Q: The target is a bacterial DUF2283 domain-containing protein, with this sequence: MKDIYYDAEGDILTVNFPHAKVKKETGLEIADTIVLYFDTVEEKPLQMIFICYNRLVQYSRRKPIVLDKLASYPKRLQRLVLKLIQQAPVSNFLEVKALDKDSRHTVRVKKLVLEPKLLEAA

The starting binder is: SLRLILVLDPQFKDSEDIDYSHKRNKDNSAEAEIEINGKKYRAELEGNEVRVYDADGNELTIKRDGDRITVYDADGKPILRFKVRIFPIQ

A: All structures and binding effects here are model predictions, not experimental findings.

Q: Binder D9 has no steady contact, and E16 grazes target P74 and K75. Do D9N and E16D together improve binding?

A: Yes, predicted binding rises sharply, making this the best design so far. The pose shifts. N9 rests against target Y73 and hydrogen-bonds to it and to the E29 backbone, while D16 lies against target K75 and forms a salt bridge with R79. A neutral amide may suit the spot beside acidic E29 better than aspartate, but either mutation could be responsible.

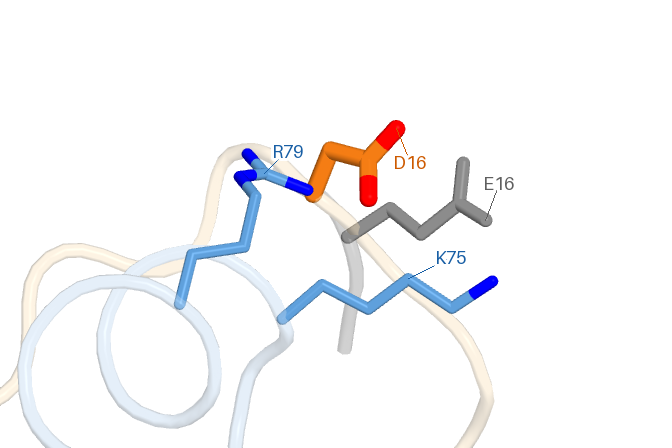
E16D near target K75 and R79, with the old binder laid onto the new pose (old side chain gray, new orange, target blue). These views use one predicted model apiece and draw its polar contacts as dashes; the text follows the consensus of the predictions, so the two can differ.

Q: Binder K23 only brushes target E25, and P88 brushes target I12. Tell me what K23A with P88H does to affinity.

A: It leaves predicted affinity about unchanged, so neither is kept. Neither new residue holds a contact, and the old ones probably contributed little.

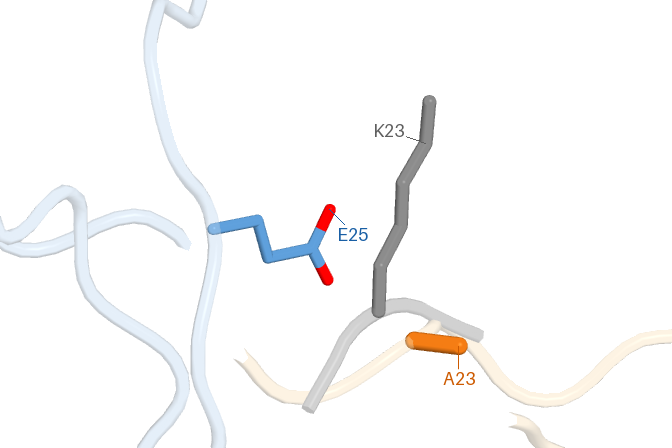
K23A beside target E25.

Q: What is your best estimate for K23Y alone, at that same light contact with target E25?

A: It greatly weakens binding, by this estimate. No reliable pose emerges. Since the variant with alanine here is tolerated, the trouble is more likely the bulky ring than the loss of lysine.

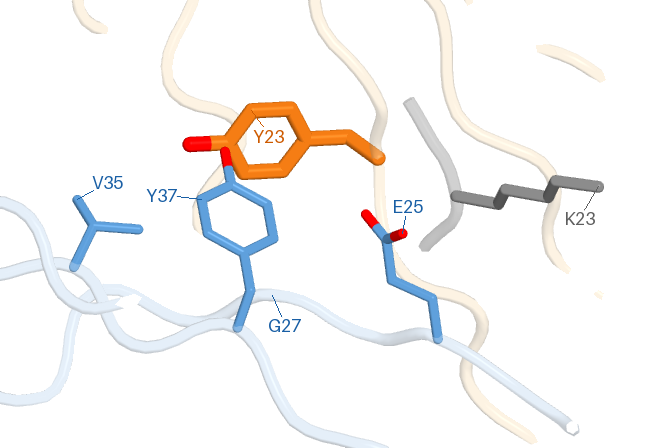
K23Y laid onto the earlier pose, near target E25, G27, V35 and Y37.

Q: Binder H22, in the second strand, makes a backbone hydrogen bond to target T26. Does H22S make it bind better?

A: Yes, predicted binding goes up, and this becomes the best design so far. S22 pairs backbone to backbone with target E25 and hydrogen-bonds to the G27 backbone. Binder Y20 gains a backbone bond to target T26, and binder I5 meets target I49 and I51. A small side chain plausibly lets the strands settle together. Binder D16 loses its contacts, which suggests they are dispensable.

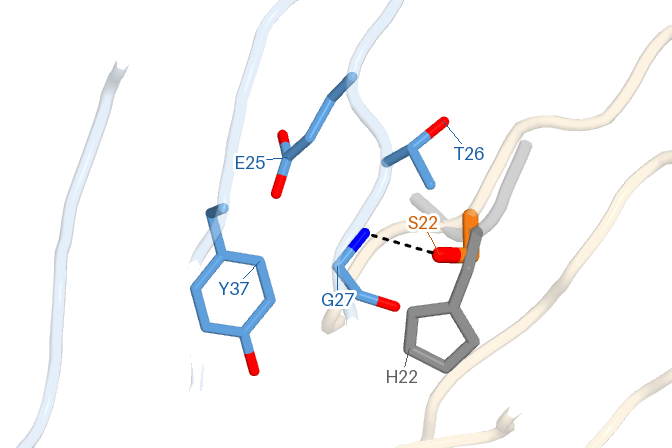
H22S among target E25, T26, G27 and Y37.

Q: Binder I18 sits against target P74 and makes a backbone hydrogen bond to R76. What does I18V do to affinity?

A: Predicted affinity stays about the same, and isoleucine remains. V18 lacks the hydrogen bond but still meets target P74, so a slightly smaller branched hydrophobe seems sufficient.

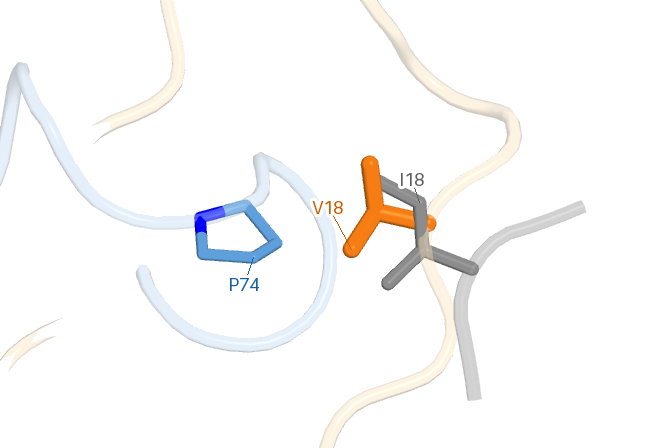
I18V next to target P74.

Q: Binder F12, in a loop, leans on target P74, while I79 has no steady contact. Would you estimate that F12M with I79V strengthens, weakens or preserves binding?

A: Strengthens, by this estimate, and both join the best design so far. M12 forms a backbone-to-backbone hydrogen bond with target S72, and V79 still makes no lasting contact. Flexible methionine may help the loop approach the target, though the pairing leaves the credit uncertain.

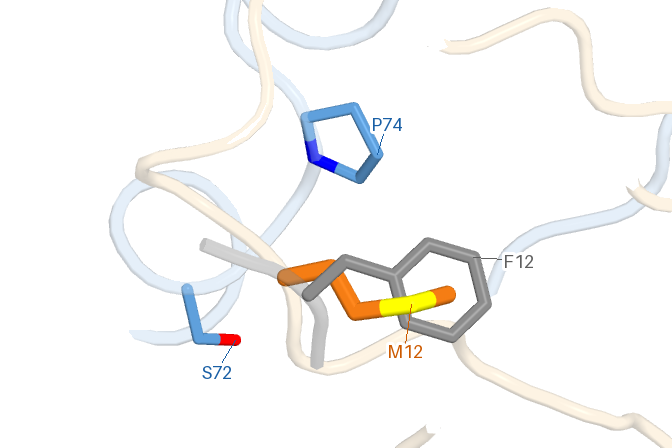
F12M near target S72 and P74.

Q: Binder K83 lies close to another positive charge, target K69. Does K83S improve binding?

A: No, predicted binding stays about the same, and lysine stays. S83 removes the like-charge pairing and adds no contact. The repulsion is probably weak, as long lysine side chains can move apart.

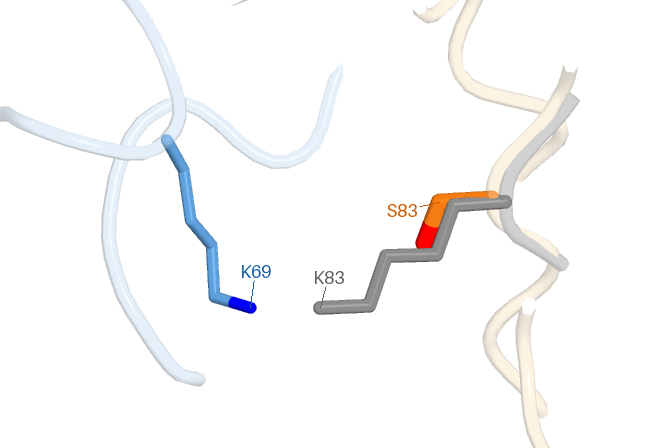
K83S near target K69.

Q: Binder I18 rests on target P74, and K23 now lies against target E25. Tell me what I18E with K23R does.

A: It lowers predicted affinity a great deal. R23 keeps the contact with target E25, but E18 hardly reaches P74, and binder K13 and S22 each lose a hydrogen bond to the target backbone. A charge replacing a hydrophobe against proline is the likelier cause, though it is not isolated.

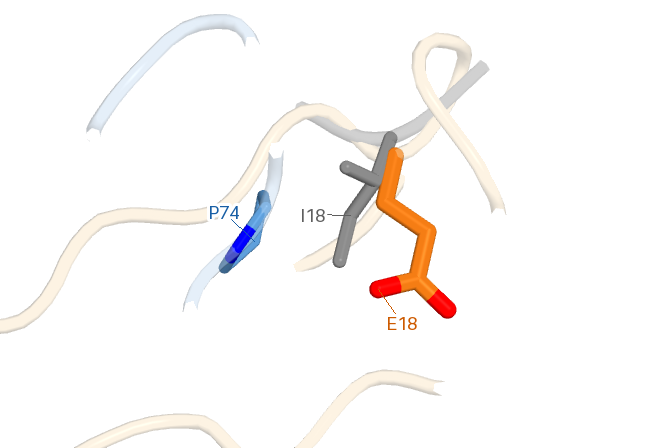
I18E next to target P74.

Q: Binder P10 contacts target L28 and P74. Binder K13 touches target A71 and S72, with a backbone bond to S72. What is your estimate for P10M with K13Y?

A: Much weaker binding, by this estimate, with no dependable pose. Losing proline's rigidity could loosen the approach to the loop, or tyrosine could crowd the target helix. The two effects cannot be separated.

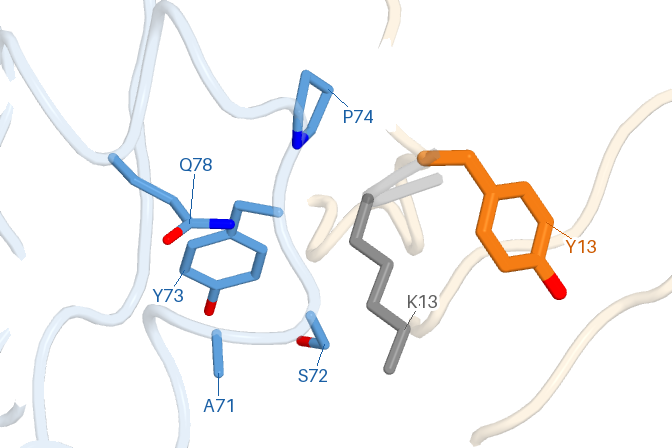
K13Y laid onto the earlier pose, near target A71, S72, Y73, P74 and Q78.

Q: Binder F87, in the last strand, covers target T33 and I51, and Q90 grazes target E9. Do F87R and Q90T help?

A: No, the variant is predicted to bind far worse. R87 touches only target I51, and T90 holds no contact. The pose moves, and binder N9 loses both hydrogen bonds. Charged arginine is probably a poor substitute for a ring on this largely nonpolar patch, although Q90T may contribute.

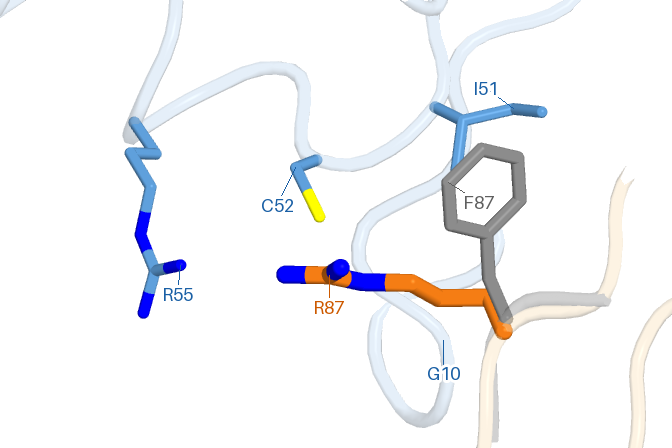
F87R near target G10, I51, C52 and R55, with the old binder laid onto the new pose.

Q: Binder I18 meets target P74, and S22 hydrogen-bonds to the backbones of target E25 and G27. What do I18F and S22R do to affinity?

A: They lower it in the prediction. F18 only skims target T26 and L77. R22 gains a salt bridge with target E25, a contact with Y37 and a hydrogen bond to Q47. But the pose shifts, and binder Q11, M12 and K13 all lose their hydrogen bonds to target S72. The larger side chains seem to buy local contacts at the loop's expense.

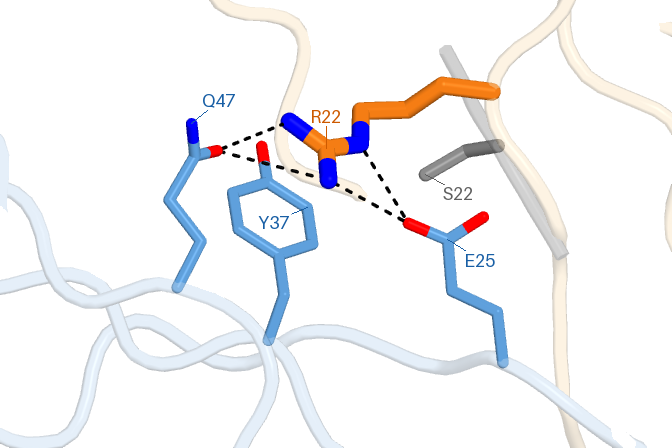
S22R near target E25, Y37 and Q47, with the old binder laid onto the new pose.

Q: Binder R85 forms salt bridges with target E29 and D32. Could you estimate the effect of R85F?

A: It weakens binding greatly, by this estimate. F85 reaches target I51, but both bridges disappear, the binder shifts, and its N9 loses its hydrogen bonds. This single mutation suggests that the positive charge helps hold the binder in place at the acidic pair.

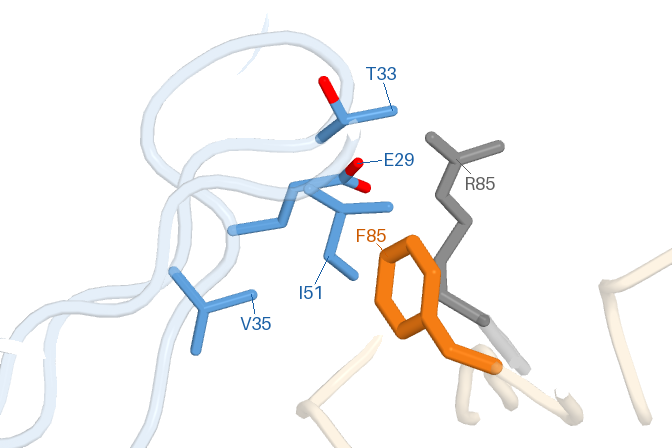
R85F near target E29, T33, V35 and I51, with the old binder laid onto the new pose.

Q: Binder N9 hydrogen-bonds to target Y73 and the E29 backbone, and K23 touches target E25. Does N9L with K23A bind better?

A: No, predicted binding falls steeply, and the pose is too uncertain to read. K23A was tolerated in an earlier variant, so suspicion falls on leucine, whose side chain cannot make those hydrogen bonds.

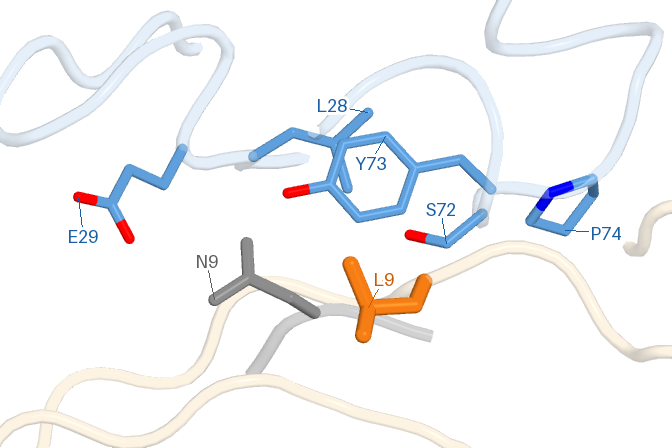
N9L laid onto the earlier pose, near target L28, E29, S72, Y73 and P74.

Q: Tell me what N9I with P10S does, given binder N9's hydrogen bonds and P10's contacts with target L28 and P74.

A: It sharply lowers predicted affinity and leaves no trustworthy pose. Isoleucine cannot replace the amide's bonds, and serine offers less rigidity and nonpolar surface than proline. Either loss might be enough.

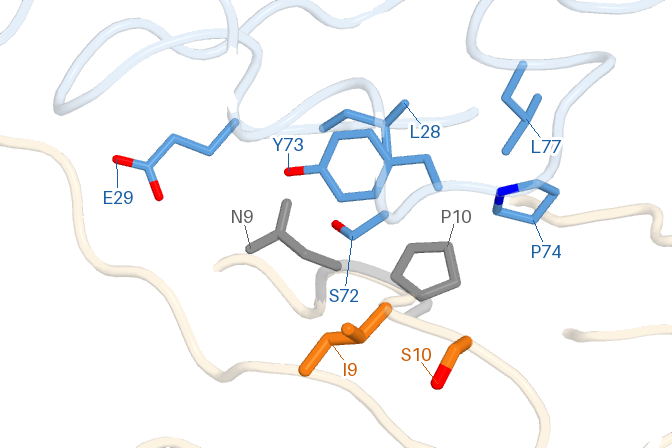
N9I and P10S laid onto the earlier pose, near target L28, E29, Y73 and P74.

Q: Binder S22 bonds to target E25 and G27, and F87 lies on target T33 and I51. What is your estimate for S22R with F87W?

A: Far weaker binding, by this estimate, without a credible pose. Both mutations add bulk where the fit may already be close. Arginine at 22 again accompanies a loss, but tryptophan's share is unknown.

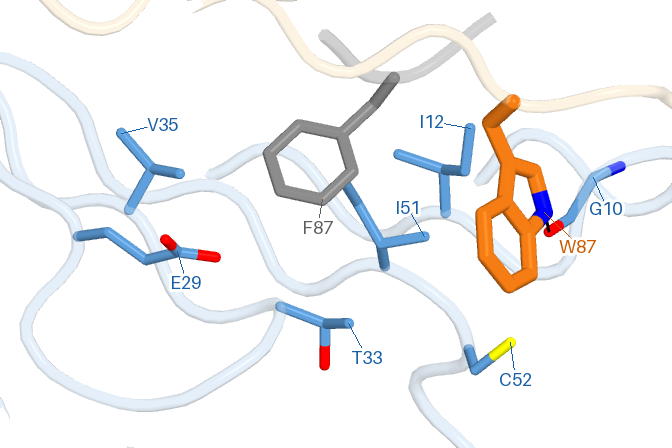
F87W near target I12, T33, V35 and I51.

Q: Binder L8 lightly touches target G27 and L28, and R85 pairs with target E29 and D32. Do L8E and R85E improve binding?

A: No, predicted binding is much worse, and no clear pose forms. Glutamate at 85 would face two acids, so repulsion is likely. Putting a charge at 8 may also disturb the binder's first strand.

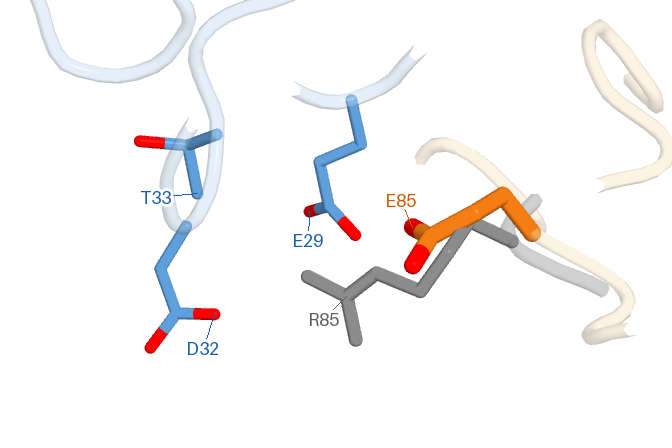
R85E beside target E29, D32 and T33.

Q: Binder Y20 lies against target T26 and L77, with a backbone bond to T26, and Q90 brushes target E9. What do Y20N and Q90H do?

A: They lower predicted affinity severely, leaving the pose unresolved. Asparagine could keep a backbone bond but cannot cover the surface that the ring does. That seems more important than the faint contact at 90, though the two change together.

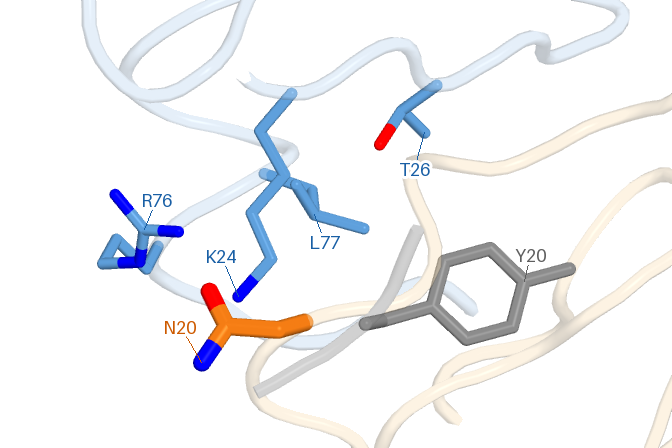
Y20N laid onto the earlier pose, near target K24, T26, R76 and L77.

Q: Binder S15 grazes target P74, and I89 rests on target I12. Do you estimate that S15D with I89V strengthens, weakens or preserves binding?

A: Weakens, by this estimate. D15 has no steady contact, and V89 scarcely reaches target I12. Binder I5 also loses target I51, although binder D16 regains its bridge to target R79 and binder F87 meets target V35. Thinner hydrophobic contact may explain the drop, but the added charge could matter too.

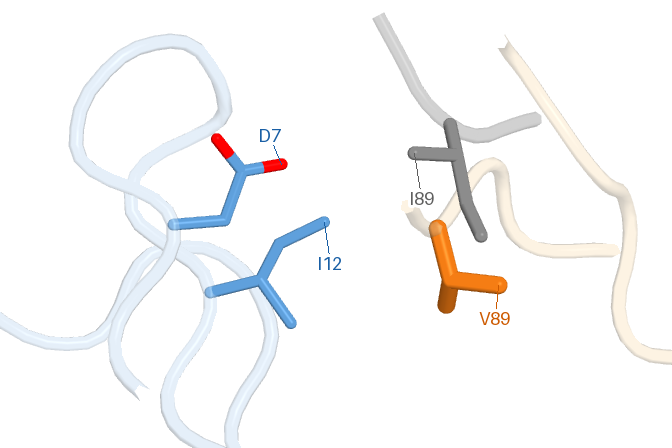
I89V near target D7 and I12.

Q: Which design is best overall?

A: The one carrying D9N, F12M, E16D, H22S and I79V, which is predicted to bind far better than the start, with a confidently modelled interface. Its sequence is: SLRLILVLNPQMKDSDDIDYSSKRNKDNSAEAEIEINGKKYRAELEGNEVRVYDADGNELTIKRDGDRITVYDADGKPVLRFKVRIFPIQ

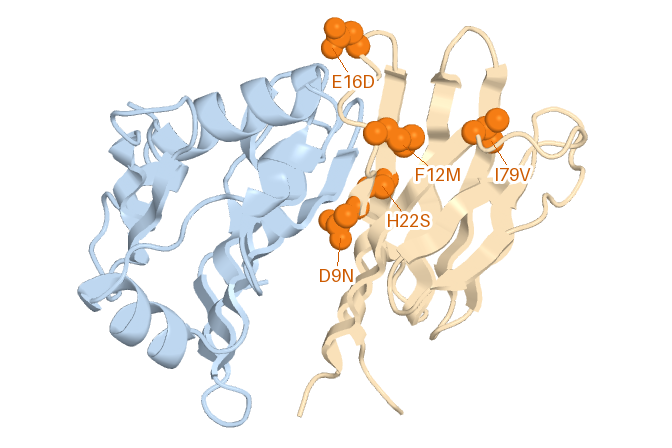
The final complex, with the target pale blue, the binder pale orange and side chains that differ from the start as orange spheres.

Q: What does this target want from a binder?

A: The predictions favor a second strand running closely along target E25 to G27, with small serine at binder 22, an aromatic at 20 and a branched hydrophobe at 18 against target P74. They favor asparagine at binder 9, bonding to target E29 and Y73, followed by proline at 10 and a loop at 11 to 13 that hydrogen-bonds to target S72. Arginine at binder 85 suits target E29 and D32, while binder I5, V7, F87 and I89 cover the nonpolar surface of target I12, L28, V35, I49 and I51.

The clearest things to avoid are tyrosine at binder 23 and trading the arginine at 85 for a ring. Paired mutations also argue, less directly, against hydrophobes at 9, charges at 18 or 87, bulk at 18 or 22, and smaller side chains at 20 or 89. The predictions favor preserving the hydrogen bonds to the target's backbone over adding side-chain contacts that displace them.